The starting design is an 81-residue minibinder whose three helices lie against a tetratricopeptide repeat protein from Vampirovibrio.

Target: MKHLNFINKVLNFSAERYFRAAGDLFIYDGDYEAALYMIDRALEQEPDNTRAMVLKGDILFCLNKDLEALNLFNQALEFNPHYVEAYISKAGVLDVMNKPRKALECCNKAFQLLETHNRFLLPSLYDQKLVLLIRMKRFREAQKLLNMSRQHLEREEYNYLCGCYRKLLDGFCQKRRQSTSTTRPQDRALQIVTGTNIR

Starting design: MSKREFKVILRNIYEKLSSSPVDEDDEEARIMLIVLKALLNYFAKKFGVDVDFDVDSKSSSLSSLIKGFAILRYAVFGYFR

Backbone model:
Amino acid sequence: MKHLNFINKVLNFSAERYFRAAGDLFIYDGDYEAALYMIDRALEQEPDNTRAMVLKGDILFCLNKDLEALNLFNQALEFNPHYVEAYISKAGVLDVMNKPRKALECCNKAFQLLETHNRFLLPSLYDQKLVLLIRMKRFREAQKLLNMSRQHLEREEYNYLCGCYRKLLDGFCQKRRQSTSTTRPQDRALQIVTGTNIR
Amino acid sequence: MSKREFKVILRNIYEKLSSSPVDEDDEEARIMLIVLKALLNYFAKKFGVDVDFDVDSKSSSLSSLIKGFAILRYAVFGYFR
């Protein structure tokens, strides 16, 4: 099968072509320096492309350049204060900077700004907020969030979150305590999920 | 996402975790490691990938773990569509 329009897309060095190349290098090759080179080419052509700014910030984040990444996410939000992906990425940087409450505020802002066209981000937002709440040891809030997500997610999306989090959170939040147990609730939950004895 | 693509993503996460020594007394890092292993195990089963999760033998920094979650999230939820 031969399509001249596919050939033209591959041979065009547009900002979109550079952006896609950067994404593939970043995710599938883990070649962050090459990904950075390609995303810089995209931004040279489209300096106010908030999508490319956020991808560059994500690449810098994985290069351990956390403040540079944060600056790019803030810059993207100056251009587009409703760009949900920027809040998601910013939350990750804030979490690494040991600011999990501010990271949670970014997640909540992202939830507020979701619309029909970017609803595909909703499972990712639930995942990120669940991880943050678990990191902060707010296990009952994470369990409640997982339960509430059922009414907002498609069945496959909810099945993913339950497959990942249900047993872990039920173990952390076990209401019927074994009063003689020396095992902490979080260690018991981890033993249930992993089948291993955690120190 | 394909089985082969998930294997590459898993390798990238494992390499990130392996490059960052951690304080083994960091309770937050230990909790986050087990959460990340639960996520990776779920997706390994979903994609039919038989992987060695010998991450139990390694210490990982909280920063590396958070970045592992981010890499998995970028790949799985596809917001680079």

Binder helix 1 rests on target Tyr28. Helix 2 runs along target Tyr160, Cys164 and Tyr165, with salt bridges near both ends. Helix 3 meets a mixed surface that includes target Phe26, Asp58, Phe61 and Asp127. All structures and binding effects described here, however plausible, are computed rather than measured. Each step mutates the incumbent, the best design so far, and is judged against it.

## Step 1: Positions 27, 32, 39 and 75

Together, Glu27Met, Met32Ser, Leu39Phe and Ala75Gln probably impair binding severely, according to the prediction. No reliable pose emerges. Methionine cannot keep the salt bridge to target Lys137, and serine offers target Arg135 less packing surface, but no single mutation can be blamed.

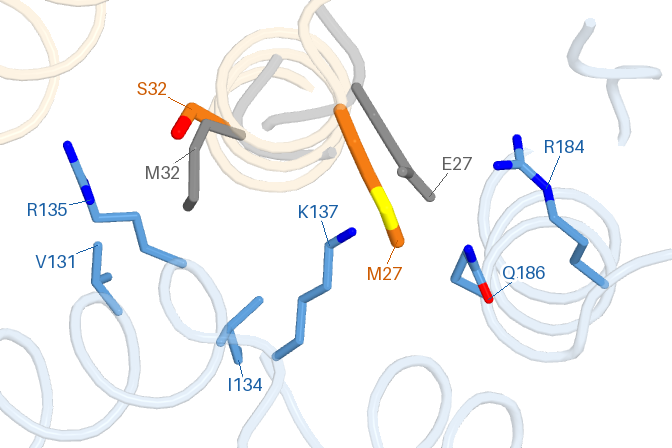
Glu27Met and Met32Ser are overlaid on the earlier pose near target Arg135 and Lys137, with old side chains gray, new ones orange and target residues blue. Throughout, dashed lines are the polar contacts of just the one model drawn; the description keeps to bonds found in a majority of the models.

## Step 2: Position 62

The Leu62Asp variant is predicted to bind far less avidly than the incumbent. The leucine only grazes target Arg135, yet the variant cannot be placed with confidence. Aspartate, charged and a poor helix former, may destabilize binder helix 3.

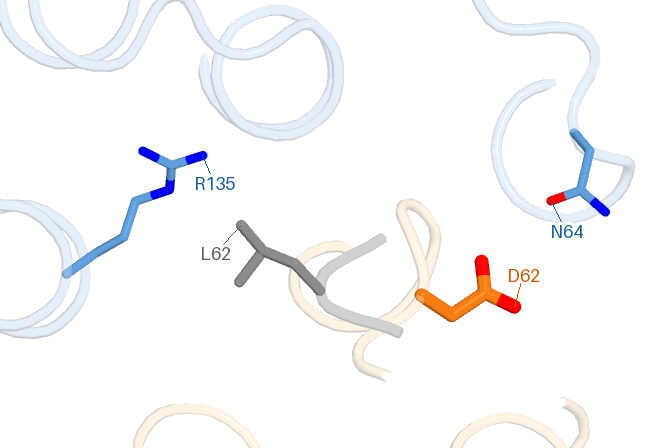
Leu62Asp is overlaid on the earlier pose near target Asn64 and Arg135.

## Step 3: Position 79

The prediction is that Tyr79Trp greatly weakens binding. The loop tyrosine lightly brushes target Asp58 and Ser89. The larger indole may not fit, though without a dependable pose the cause remains open.

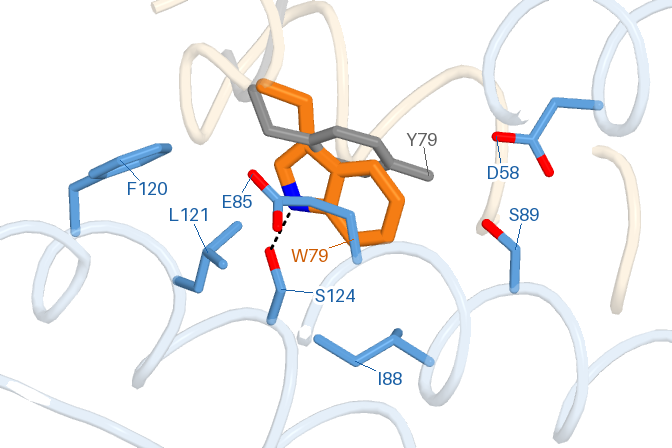
Tyr79Trp is shown with target Asp58, Glu85 and Ser89.

## Step 4: Position 39

The Leu39Lys variant binds the target better, as modelled, and becomes the incumbent. Leucine lies against target Cys164 and Tyr165. Lysine keeps the cysteine contact, hydrogen-bonds to the tyrosine and forms a salt bridge with target Asp127. A hydrocarbon stem with a charged tip seems to suit this site, even though helix 2 loses some packing elsewhere. Binder Asn12 also gains hydrogen bonds to target Phe26 and Tyr32.

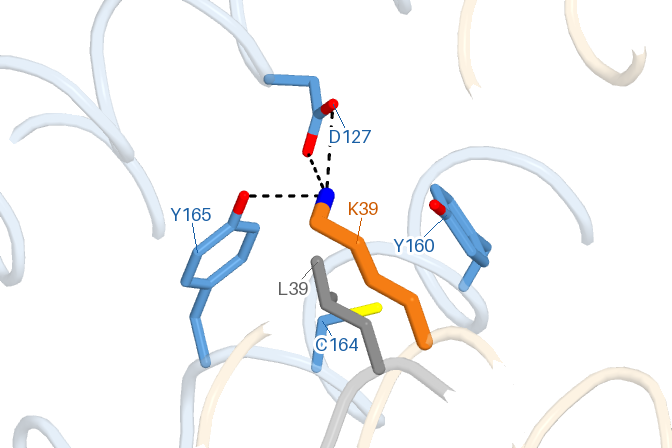
Leu39Lys is shown with target Asp127, Cys164 and Tyr165.

## Step 5: Positions 28, 35, 66 and 75

Combining Glu28Arg, Val35Ala, Ile66Arg and Ala75Asn is expected to lower affinity sharply. There is no convincing pose. Possible causes include reversing the charge that pairs with target Arg135, and placing arginine where isoleucine nestles against target Phe61 and Val96.

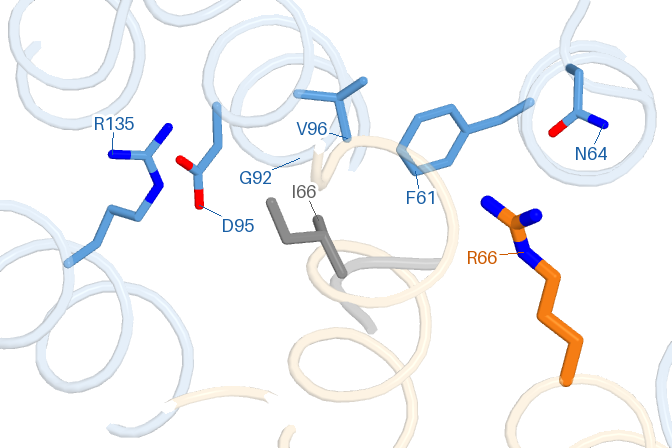
Ile66Arg is overlaid on the earlier pose near target Phe61, Asp95 and Val96.

## Step 6: Positions 31, 42, 67 and 79

Ile31Leu, Tyr42Thr, Lys67Arg and Tyr79Ile together probably make little difference to computed binding, and the incumbent stays. Although the pose shifts, leucine still meets target Phe172, and arginine preserves the lysine's polar bonds to target Phe61, Asn64 and Asp66. Threonine bonds to the backbone of target Gly163, while isoleucine touches target Leu121 instead of Glu85. Gains and losses may cancel.

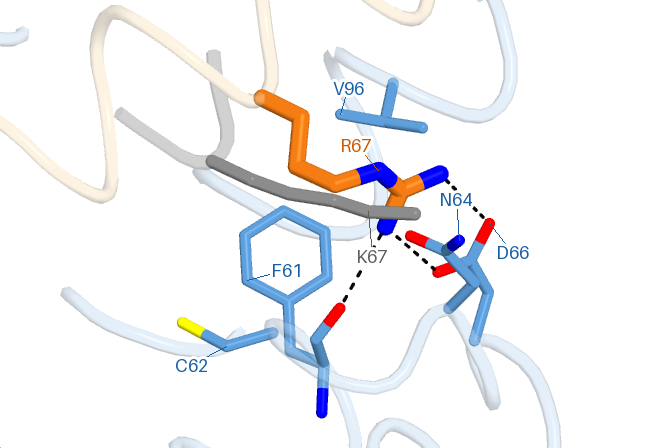
Lys67Arg is shown with target Phe61, Asn64 and Asp66.

## Step 7: Position 42

The variant with Tyr42Thr alone is predicted to bind less avidly than the incumbent. Threonine again bonds to target Gly163, but the ring's contact with target Asn159 goes, and binder Phe43 leaves target Tyr160. The hydrogen bond apparently does not repay the lost aromatic packing.

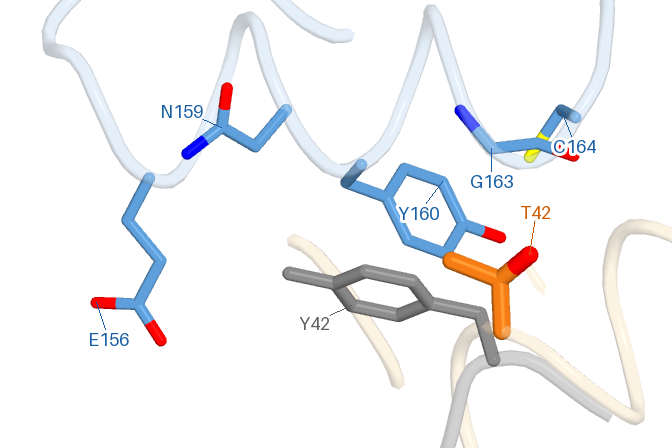
Tyr42Thr is shown with target Asn159, Tyr160 and Gly163.

## Step 8: Position 80

The expectation is that Phe80His leaves binding essentially unchanged, and it is not kept. Phenylalanine sits against target Phe19 and Ile27, whereas histidine merely skims target Phe19 and Arg51. A salt bridge gained between binder Arg73 and target Asp127 may compensate.

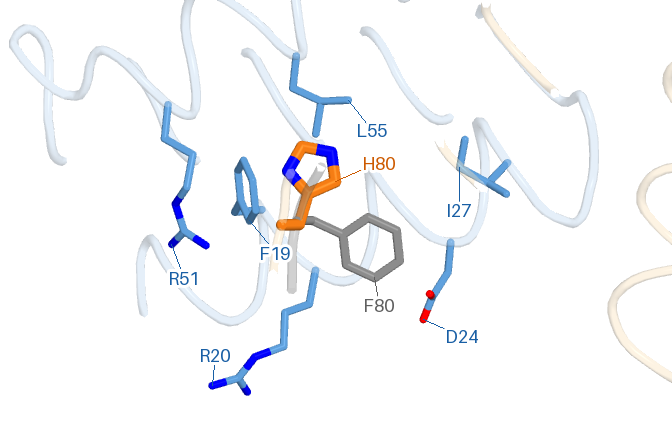
Phe80His is shown with target Phe19, Ile27 and Arg51.

## Step 9: Positions 27, 31, 39 and 43

The variant with Glu27Arg, Ile31His, Lys39Gln and Phe43Asp binds far worse, by prediction, and has no trustworthy pose. It removes the charge partners of target Lys137 and Asp127 and makes the neighbors of target Phe172 and Tyr160 polar. Any of these changes could contribute.

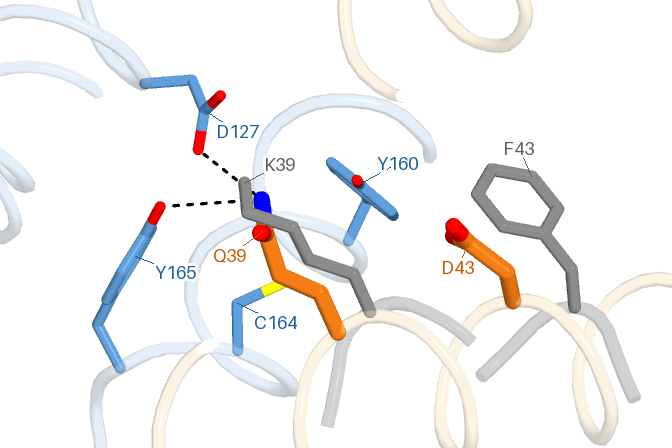
Lys39Gln and Phe43Asp are shown with target Asp127 and Tyr160.

## Step 10: Positions 38, 46, 70 and 73

Ala38Gln, Lys46Thr, Ala70Arg and Arg73Gln are jointly expected to lower affinity greatly. The new arginine pairs with target Asp58, but the salt bridge to target Glu156 disappears, and the glutamines make only faint contact around target Cys164 and Ser124. One added ion pair appears insufficient to offset the rest.

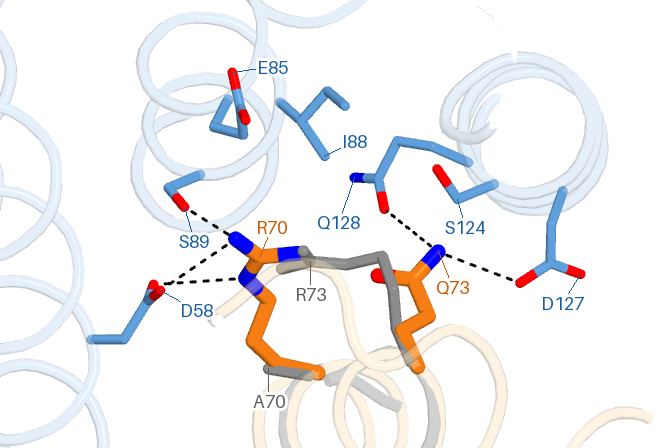
Arg73Gln and Ala70Arg are shown with target Asp58, Ser89, Ser124 and Asp127.

## Step 11: Position 5

Glu5Lys probably makes no real difference to modelled binding and is not adopted. Both side chains lean on target Tyr28, which suggests that this contact cares little about the sign of the charge.

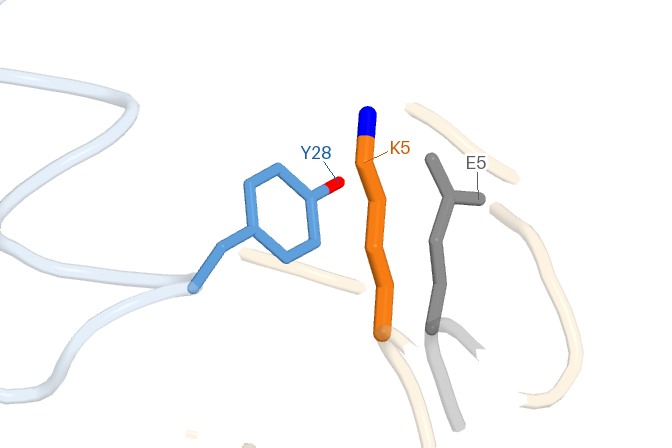
Glu5Lys is shown with target Tyr28.

## Step 12: Position 12

The Asn12Phe variant is predicted to bind less avidly than the incumbent. Asparagine hydrogen-bonds to target Tyr32 and to the target backbone at Phe26 and Ile27. Phenylalanine rests on that tyrosine but cannot replace the bonds, and neighboring helix 1 contacts loosen, which plausibly explains the decline.

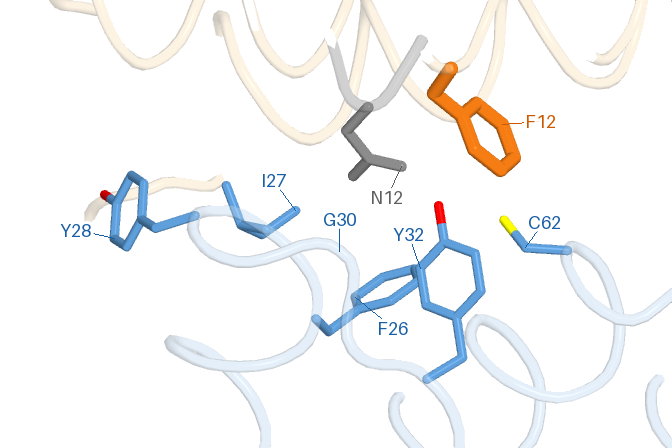
Asn12Phe is shown with target Phe26, Ile27 and Tyr32.

## Step 13: Position 75

The prediction is that Ala75Lys weakens binding severely. Lysine makes fuller contact with target Ile27 than alanine does, but binder Asn12 loses its hydrogen bonds in the same region. A long, charged side chain may crowd this corner.

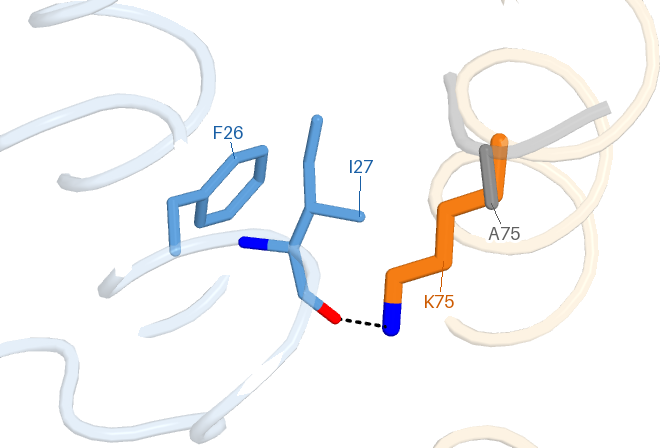
Ala75Lys is shown with target Phe26 and Ile27.

## Step 14: Position 39

The Lys39Ala variant binds the target far worse, as computed. Alanine touches target Tyr160 but gives up the lysine's interactions with target Asp127, Cys164 and Tyr165. Taken with the leucine comparison, this suggests that both reach and charge matter.

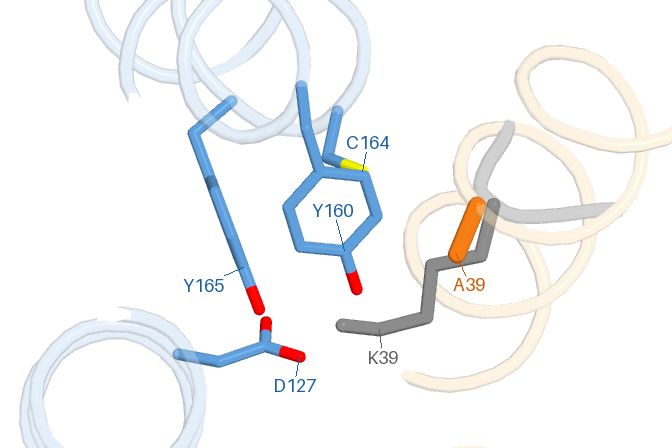
Lys39Ala is shown with target Asp127, Tyr160 and Tyr165.

## Step 15: Position 74

Tyr74Leu is expected to raise affinity for the target, and it joins Leu39Lys in the incumbent. Tyrosine contacts target Phe26, Ile27 and Leu55, while leucine contacts target Phe26 and Asp58. The smaller side chain may seat more easily, but the contacts do not clearly explain the gain.

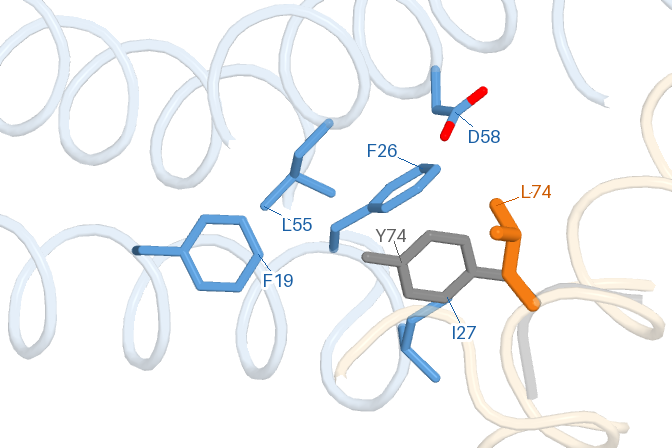
Tyr74Leu is shown with target Phe26, Ile27, Leu55 and Asp58.

## Step 16: Position 32

Met32Gln probably makes little difference to predicted binding, so methionine stays. Glutamine keeps contact with target Arg135 and loses target Ile134, which binder Val35 picks up, perhaps in compensation.

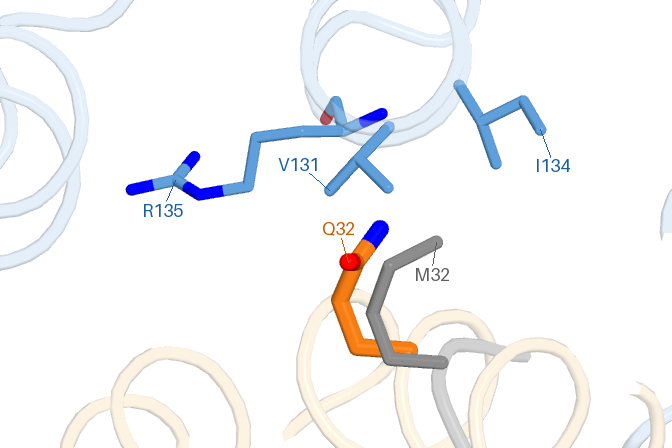
Met32Gln is shown with target Ile134 and Arg135.

## Step 17: Positions 30, 35, 38 and 69

The variant with Arg30Phe, Val35Ala, Ala38Val and Phe69Val is predicted to bind far less avidly than the incumbent. It removes a like charge near target Arg184 and adds contact with target Val193. However, the shortened side chains at binder positions 35 and 69 withdraw from target Tyr165 and Val131, a loss that may outweigh those gains.

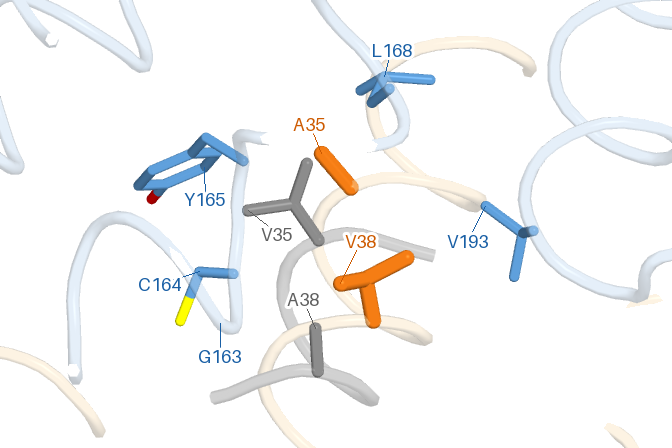
Ala38Val and Val35Ala are shown with target Cys164, Tyr165 and Val193.

## Step 18: Positions 8, 20, 70 and 80

The expectation is that Val8Met, Ser20Asn, Ala70His and Phe80Tyr together strengthen binding, and all are kept. Histidine retains alanine's contact with target Phe61, reaches target Ser89 and hydrogen-bonds to target Asp58. Methionine stays on target Tyr28, and asparagine just brushes target Asn64. Tyrosine keeps target Ile27 but leaves target Phe19 and Gly23. The histidine is a tempting explanation, but no variant isolates it.

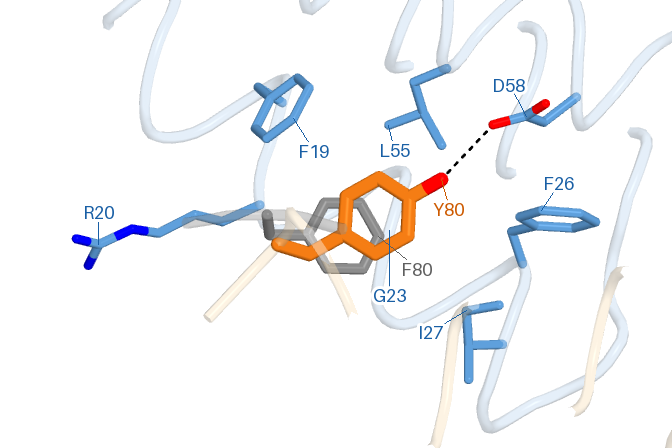
Phe80Tyr is shown with target Phe19, Gly23 and Ile27.

## The final design and the target's preferences

The best design carries Val8Met, Ser20Asn, Leu39Lys, Ala70His, Tyr74Leu and Phe80Tyr. Its interface is modelled with confidence, and it is predicted to bind far better than the start.

Final design: MSKREFKMILRNIYEKLSSNPVDEDDEEARIMLIVLKAKLNYFAKKFGVDVDFDVDSKSSSLSSLIKGFHILRLAVFGYYR

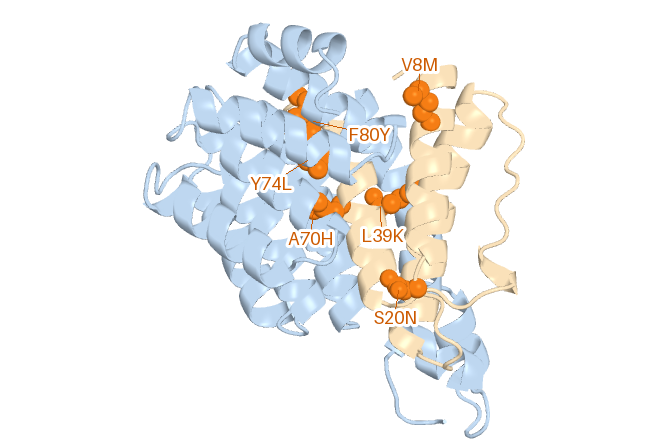
The final complex shows the target in pale blue and the binder in pale orange, with side chains that differ from the start as orange spheres.

On binder helix 2, the predictions favor lysine at position 39, long enough to lie against target Cys164 and pair with target Asp127. Around it they favor an aromatic ring at binder position 42, over target Tyr160. Elsewhere in the binder, they favor a hydrogen-bonding amide at 12, leucine over tyrosine at 74 and a small residue at 75.

Evidence from combined mutations is less certain. It is consistent with hydrophobic side chains at binder positions 35, 43, 66 and 69, and with histidine at 70. It also fits matching charges: acids facing target Arg135 and Lys137, and bases facing target Asp66 and Glu156.

Binder positions 5, 32 and 80 appear to tolerate the substitutions tried. The predictions disfavor shortening the side chains at 39 or 42, and they disfavor phenylalanine at 12, aspartate at 62, lysine at 75 and tryptophan at 79. The last three suggest that a residue making little contact with the target is not necessarily free to change.